Student: The target is a bacterial nucleotidyl transferase of the AbiEii/AbiGii toxin family, or possibly one domain of it: MTLNYSKHKAILLQMLKDIYSDPVLAINLGFKGGTAAMLFYDLNRNSVDLDFDLLDGTKGSEVFEKLQKITANYGKVTESRIKRFNLFNVISYATGEPKIKVEVNRRNFGSRYEMKTIFGISMLVMVPEDMFAHKLMAKFVKL

The starting binder is a nanobody: EVQLVESGGGLVQAGGSLRLSCVASGIIFSNRLFAWYRQPPGNERDWVATIVGSLGLDADSVKGRFTVSRDNAKNTLYLQMNSLEPEDTATYYCWDGKNDIWGQGTLVTVSS

Backbone model:
Amino acid sequence: MTLNYSKHKAILLQMLKDIYSDPVLAINLGFKGGTAAMLFYDLNRNSVDLDFDLLDGTKGSEVFEKLQKITANYGKVTESRIKRFNLFNVISYATGEPKIKVEVNRRNFGSRYEMKTIFGISMLVMVPEDMFAHKLMAKFVKL
Amino acid sequence: EVQLVESGGGLVQAGGSLRLSCVASGIIFSNRLFAWYRQPPGNERDWVATIVGSLGLDADSVKGRFTVSRDNAKNTLYLQMNSLEPEDTATYYCWDGKNDIWGQGTLVTVSS
Repeated sequence: MTLNYSKHKAILLQMLKDIYSDPVLAINLGFKGGTAAMLFYDLNRNSVDLDFDLLDGTKGSEVFEKLQKITANYGKVTESRIKRFNLFNVISYATGEPKIKVEVNRRNFGSRYEMKTIFGISMLVMVPEDMFAHKLMAKFVKL
Repeated sequence: EVQLVESGGGLVQAGGSLRLSCVASGIIFSNRLFAWYRQPPGNERDWVATIVGSLGLDADSVKGRFTVSRDNAKNTLYLQMNSLEPEDTATYYCWDGKNDIWGQGTLVTVSS
């Protein structure tokens, strides 16, 4: 394994730039999860995936198709699924390295989002209080 | 139908330079991910460098000595290899990530 996390993070950032440059994706996806926490809230995590909430439930198919096209630019798509409660694409950008899962949650939990800018790209990002609450609940549910 | 053909390999003295080319056919060359890998004699295929959009990455083992680039008008991917070391001796392959297609490889031999 010759890739390190800093190079993996560069791939994730490039994918985010592509995603949030699409006008439909930019207004319909709320960025969340470990990578959002690492990038915007200074948490020390080696997150490998991209996680989003779908902000308009009627847009699931269009969002899925657009994400499928974007992720296909990053390597071999090994899984691509649209489900009742989520949708995701999994890509292999390097042989022998961890794959990237780009996942969108289709459930509405009433989470809050705010506009954040990094590297010249504006994104709707889950507020840190809600990300902390979701992380805490996930920990207790696993118990 | 996608085909990738590498060229530019050969014998070079340590400290020297080579530029490898990978010509793609059967596709419209785009901003999508392409990579260079190498297989040293008797060893596994190792990642060397990747380009996607304007982003270029290289493996720590090549320490900024190698530069990946592309010329979309020529459907060509390049690997500029500088300050070559005997450990760089390998068959070098280009990879089209989207189609999971490899070239035939070009042999680079670095003598001490």

Numbering each chain sequentially, where do they meet?

Tutor: Every structure and binding verdict here is a prediction, not a measurement. The binder's CDR2 lays L55 and L57 along a target helix bearing K7, A10 and I11. Binder L33 and V52 rest against target Y74 on another helix, and L33 makes a backbone hydrogen bond with target N73. In CDR3, W95 packs against target loop residues Y93 and A94, while G97 and D100 meet K76 on a target strand.

Student: With that as the reference, how does the CDR3 candidate G97A/K98R/D100E fare?

Tutor: It is more likely to bind, by the model, and becomes the reference. A97 keeps the backbone bond to target K76, E100 keeps the salt bridge to it, and R98 lies against target A72 as lysine did. Elsewhere, binder L57 gains target A10 while other contacts lapse, including L55 with target I11. Alanine may stiffen the loop and the longer side chains may reach more comfortably, but no replacement can be credited individually.

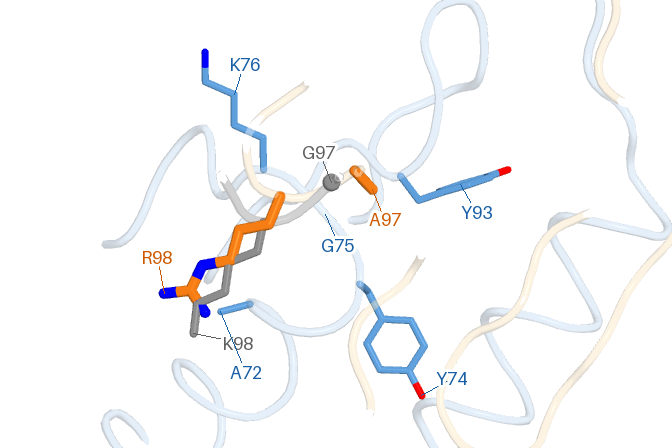
G97A and K98R near target A72 and K76, with old side chains gray, new ones orange and target residues blue. Here and below, any dashes link polar atoms that lie close in one sampled model; a bond that most other predictions lack is treated as absent in the text.

Student: What about G53S/S54Q in CDR2?

Tutor: The model rates it more likely to bind, so both replacements carry forward. Glycine had no steady contact, whereas S53 hydrogen-bonds to Q14 and D18 on the target helix, and binder L55 regains target I11. Q54 only grazes target Q14, as serine did. The small hydroxyl meeting two polar partners is the plausible cause, though it is not isolated.

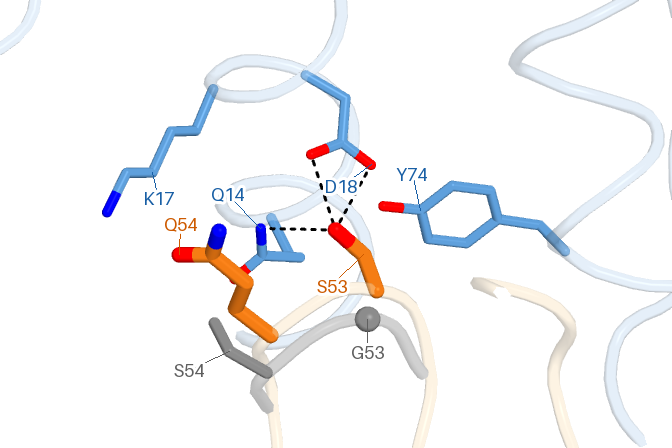
G53S and S54Q beside target Q14, K17 and D18.

Student: And S30K/Q54R?

Tutor: Far less likely to bind, by the model, so the reference stays. K30 in CDR1 skims target N73, like serine, while R54 loses its light touch on target Q14. Binder R32 gains a hydrogen bond to target N73, but S53 loses both of its own and L55 leaves target I11. I suspect that disturbance of CDR2 is the cost.

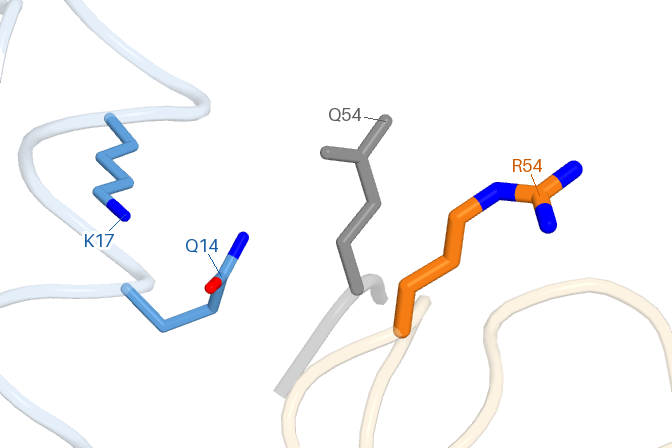
Q54R near target Q14 and K17.

Student: What does R32K/F34M/D58Y do?

Tutor: It makes binding much less likely in the model. R32 in CDR1 packed against target N73, which the shorter lysine hardly reaches. Binder positions 34 and 58 have no steady contact before or after, and L57 even gains target I11. The contacts explain little of so large a drop.

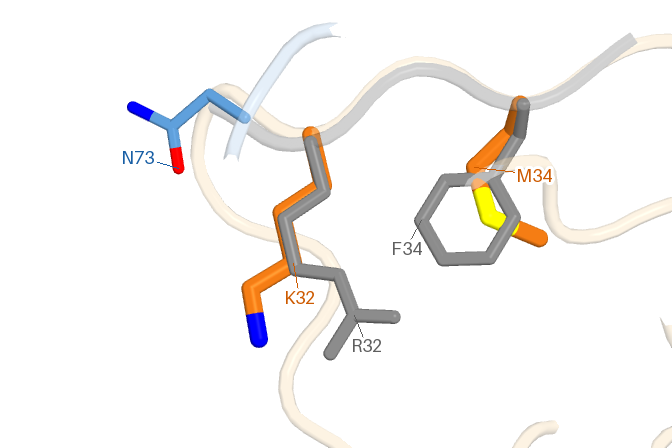
R32K and F34M, with target N73.

Student: How does N31H/L55I/E100D compare?

Tutor: By the model, it is far less likely to bind, and it has no reliable placement on the target. In the reference, binder N31 brushes target N73, L55 covers A10, I11 and Q14, and E100 pairs with K76. Reshaping the leucine or shortening the acid could each matter, but we cannot separate them here.

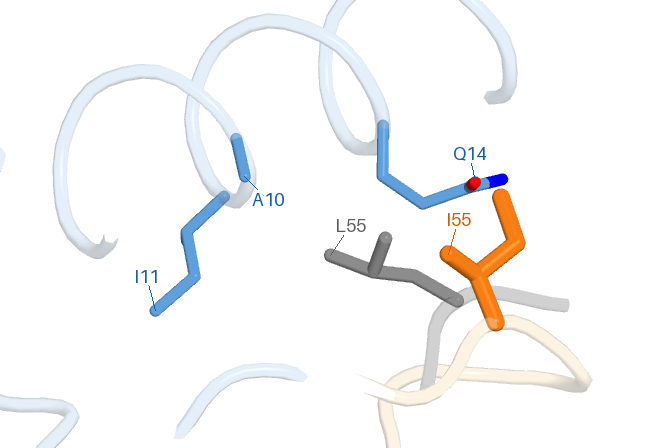
L55I laid onto the reference pose, beside target A10, I11 and Q14.

Student: Suppose we take S30V/N31Y/L55F.

Tutor: That candidate is also much less likely to bind, the model says, and its position is uncertain. Binder S30 and N31 only skirted target N73, whereas L55 sat against the helix. An aromatic ring may fit that spot poorly, although the CDR1 replacements could contribute.

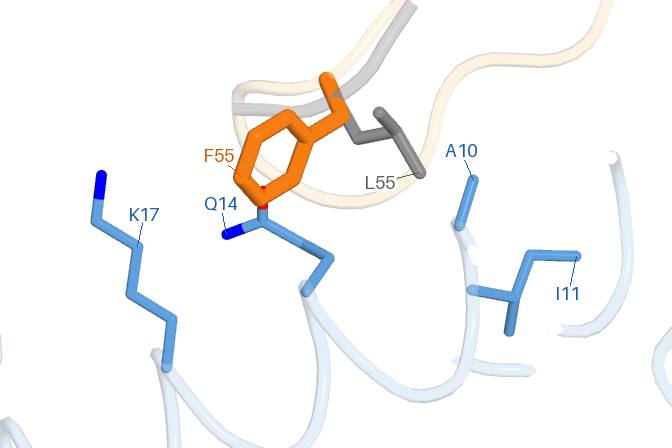
L55F overlaid on the reference pose, near target A10, I11, Q14 and K17.

Student: And S30K/G56L/E100D?

Tutor: It is about as likely to bind as the reference, by the model, and is not kept. K30 still grazes target N73, and position 56 in CDR2 stays without steady contact. D100 loses the salt bridge to target K76, and binder A97 loses its backbone bond there. Those links appear dispensable in this candidate, unless the other replacements compensate.

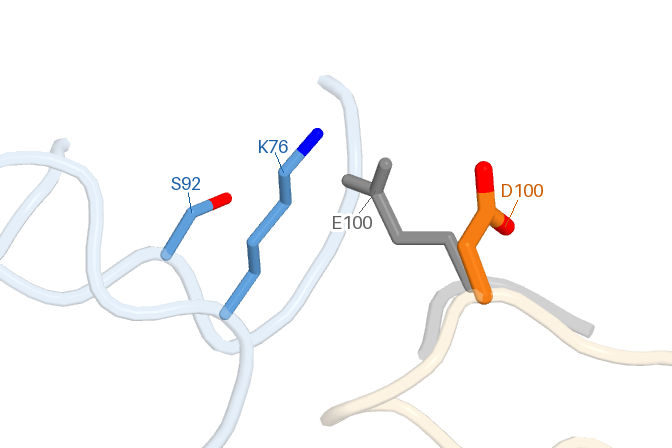
E100D near target K76 and S92.

Student: What happens with L55R alone?

Tutor: The model finds it far less likely to bind and cannot place it with confidence. Leucine covered target A10, I11 and Q14. A long, charged side chain presumably suits that largely nonpolar patch badly.

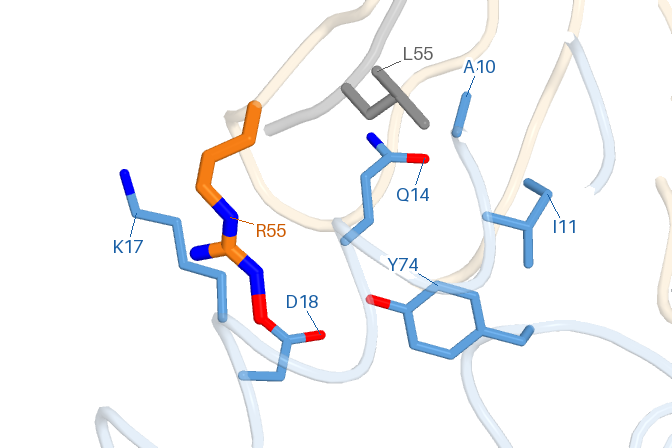
L55R with target A10, I11, Q14 and D18 among the surrounding residues.

Student: How about S53E/L57H?

Tutor: Binding becomes much less likely, by the model, with no dependable pose. Binder S53 bonded to target Q14 and D18, and L57 lay against target K7 and A10. Glutamate would bring negative charge near D18, and histidine would put a polar ring where leucine packed. Either could be responsible.

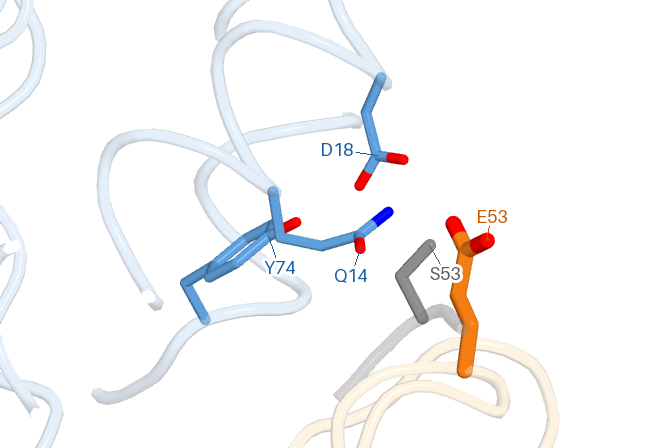
S53E laid onto the reference pose, near target Q14, D18 and Y74.

Student: And S53R by itself?

Tutor: It is far less likely to bind, by the model. Arginine forms a salt bridge with target D18 and packs against Q14 and D18, but serine's hydrogen bonds are gone, and binder L55 loses target I11. I infer that a small side chain matters more here than complementary charge.

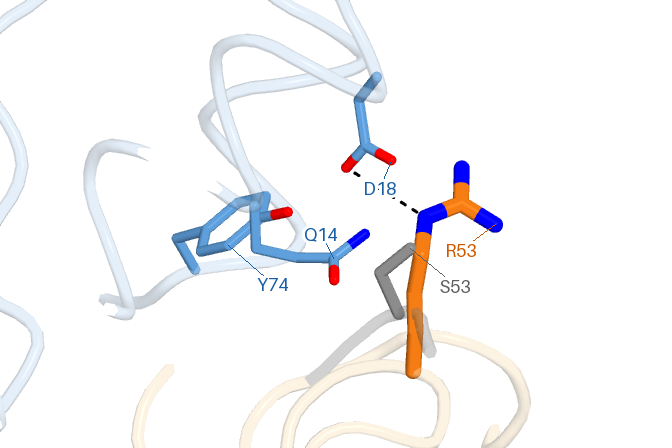
S53R beside target Q14, D18 and Y74.

Student: What does L33S do in CDR1?

Tutor: It leaves the binder much less likely to bind in the model, without a convincing pose. L33 made a backbone bond with target N73 and packed against Y74. Serine could in principle keep that bond, so losing nonpolar cover for the tyrosine is the likelier problem.

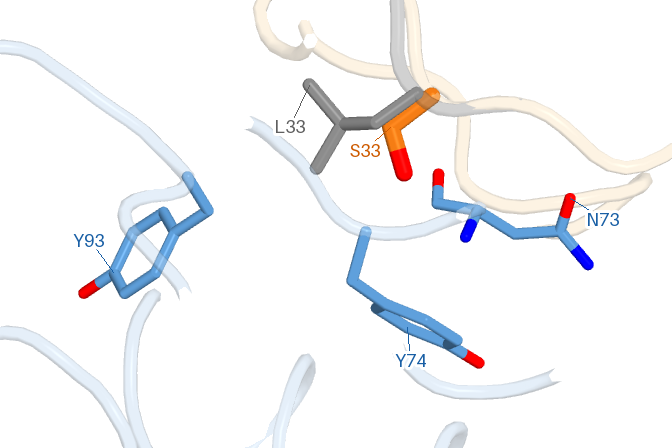
L33S overlaid on the reference pose, with target N73, Y74 and Y93.

Student: Then I28T/R32K/F34M?

Tutor: Far less likely to bind, according to the model, which settles on no clear arrangement. Of these binder residues, only R32 had a steady contact, with target N73. Both candidates containing R32K/F34M fare badly, casting suspicion on that pair without singling out either member.

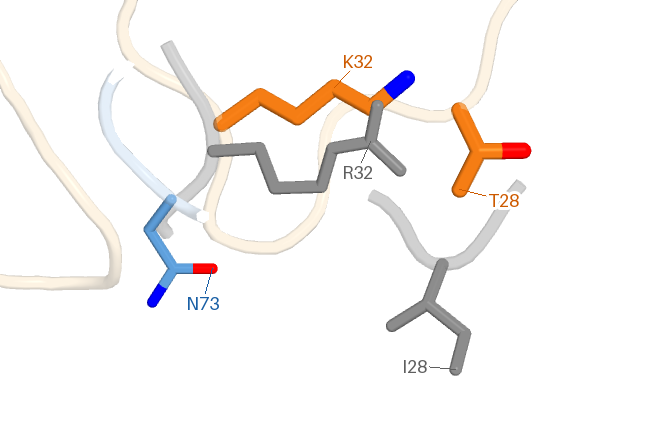
R32K and I28T, with target N73.

Student: What about F29I, also in CDR1?

Tutor: This candidate is more likely to bind, by the model, and becomes the reference. Neither side chain has a steady target contact, and the only contact change is that binder R98 stops packing against target G75. Isoleucine might help CDR1 settle, but the contacts do not account for the gain.

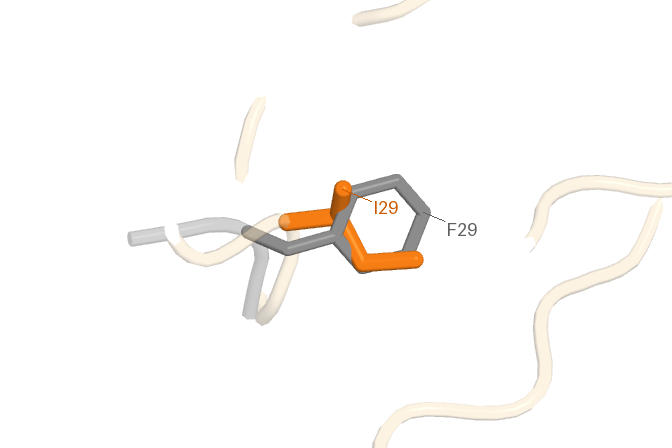
F29I, with no target residue close enough to draw.

Student: How does V52T/L57F/R98G fare?

Tutor: The model makes it much less likely to bind and offers no trustworthy pose. Binder V52 packed against target Y74, L57 against K7 and A10, and R98 against A72, also bonding to its backbone. The replacements add polarity, add bulk and remove a side chain, respectively, so the blame cannot be assigned.

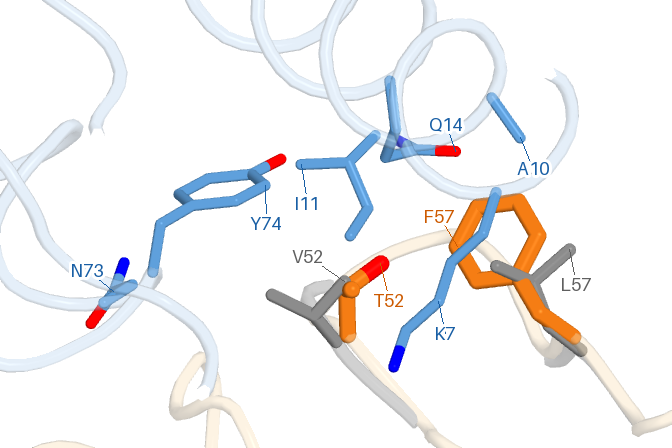
L57F and V52T laid onto the reference pose, near target K7, A10 and Y74.

Student: And N31R/L55F?

Tutor: It is far less likely to bind, by the model. R31 merely brushes target N73, as asparagine did. F55 keeps target A10 and Q14 but misses I11, and binder S53 loses its hold on Q14. The ring may displace CDR2, though N31R prevents a firm conclusion.

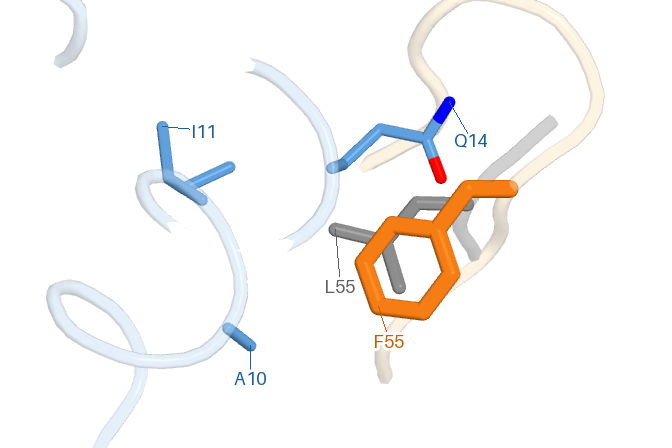
L55F against target A10, I11 and Q14.

Student: What of L33I/L57T?

Tutor: By the model, binding is much less likely and the placement is unresolved. The binder's leucines met target N73 and Y74, and K7 and A10, respectively. Both new residues branch next to the backbone, and threonine is also smaller and polar, so either may fail to reproduce that packing.

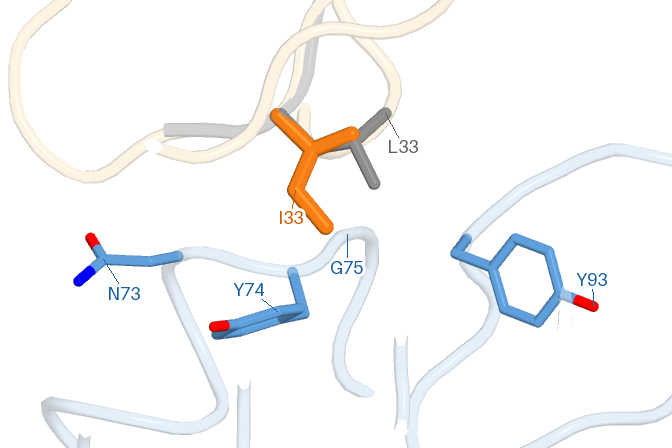
L33I overlaid on the reference pose, beside target N73, Y74 and Y93.

Student: And L55I on its own?

Tutor: The model judges it far less likely to bind. Isoleucine keeps target Q14 but loses A10 and I11, even as binder L57 picks up I11. Since isoleucine matches leucine in size and nonpolar character, shape appears to be decisive.

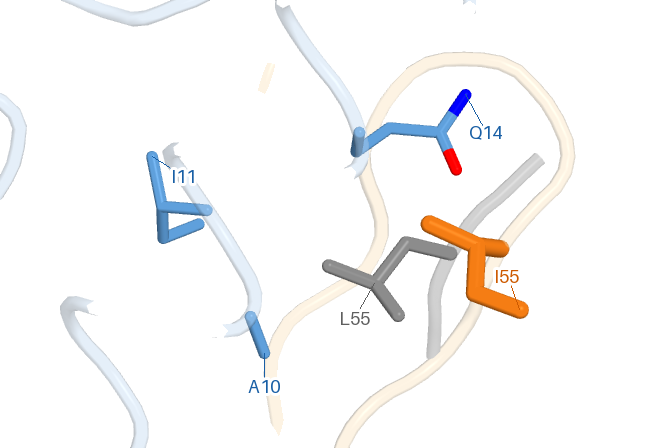
L55I beside target A10, I11 and Q14.

Student: What does A97G/R98K do?

Tutor: It makes binding much less likely, by the model. G97 loses the backbone bond to target K76, and K98 loses the bond and packing at target A72, leaving only glancing contacts. Binder R32 also comes away from target N73. CDR3 may loosen, although these same residues made firmer contacts in the starting design, so context evidently matters.

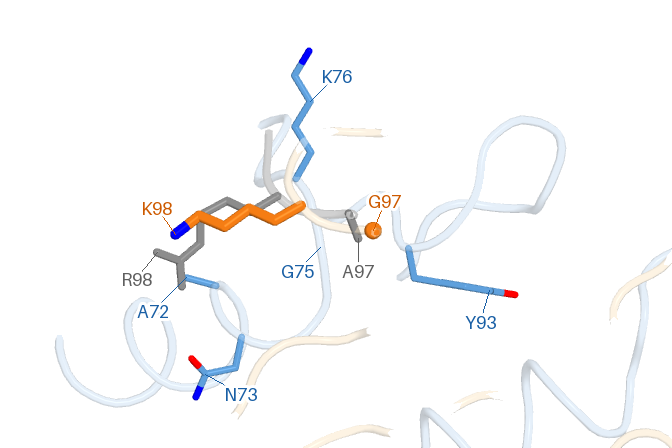
A97G and R98K near target A72, N73 and K76.

Student: Which design comes out best overall?

Tutor: The one carrying F29I/G53S/S54Q/G97A/K98R/D100E. By the model, it is far more likely to bind than the start, and its predicted interface is confident.

Its sequence is: EVQLVESGGGLVQAGGSLRLSCVASGIIISNRLFAWYRQPPGNERDWVATIVSQLGLDADSVKGRFTVSRDNAKNTLYLQMNSLEPEDTATYYCWDARNEIWGQGTLVTVSS

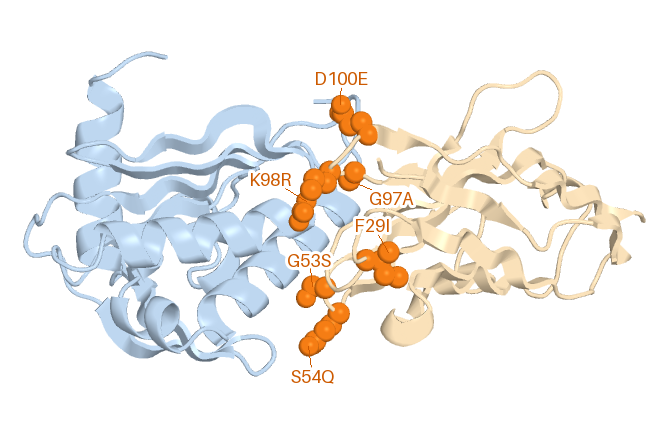
The final complex, with the target pale blue, the binder pale orange and side chains that differ from the start as orange spheres.

Student: So what does this target want from a binder?

Tutor: The predictions favor closely fitted nonpolar side chains with a few polar links. The clearest preferences are binder L55 on target A10, I11 and Q14, binder L33 on Y74, and a small serine at 53 bonding to Q14 and D18. Binder V52 and L57 extend the packing, though they were changed only in combinations. Binder W47 on target K7 and W95 on Y93 and A94 persist untested.

They also favor binder A97 and R98 together, meeting target K76 and A72, and isoleucine at 29, away from the interface. Binder R32 on target N73 seems worth keeping, while the E100 salt bridge looks less essential. The predictions argue against large charged residues at 53, serine at 33, and charge, rings or even isoleucine at 55.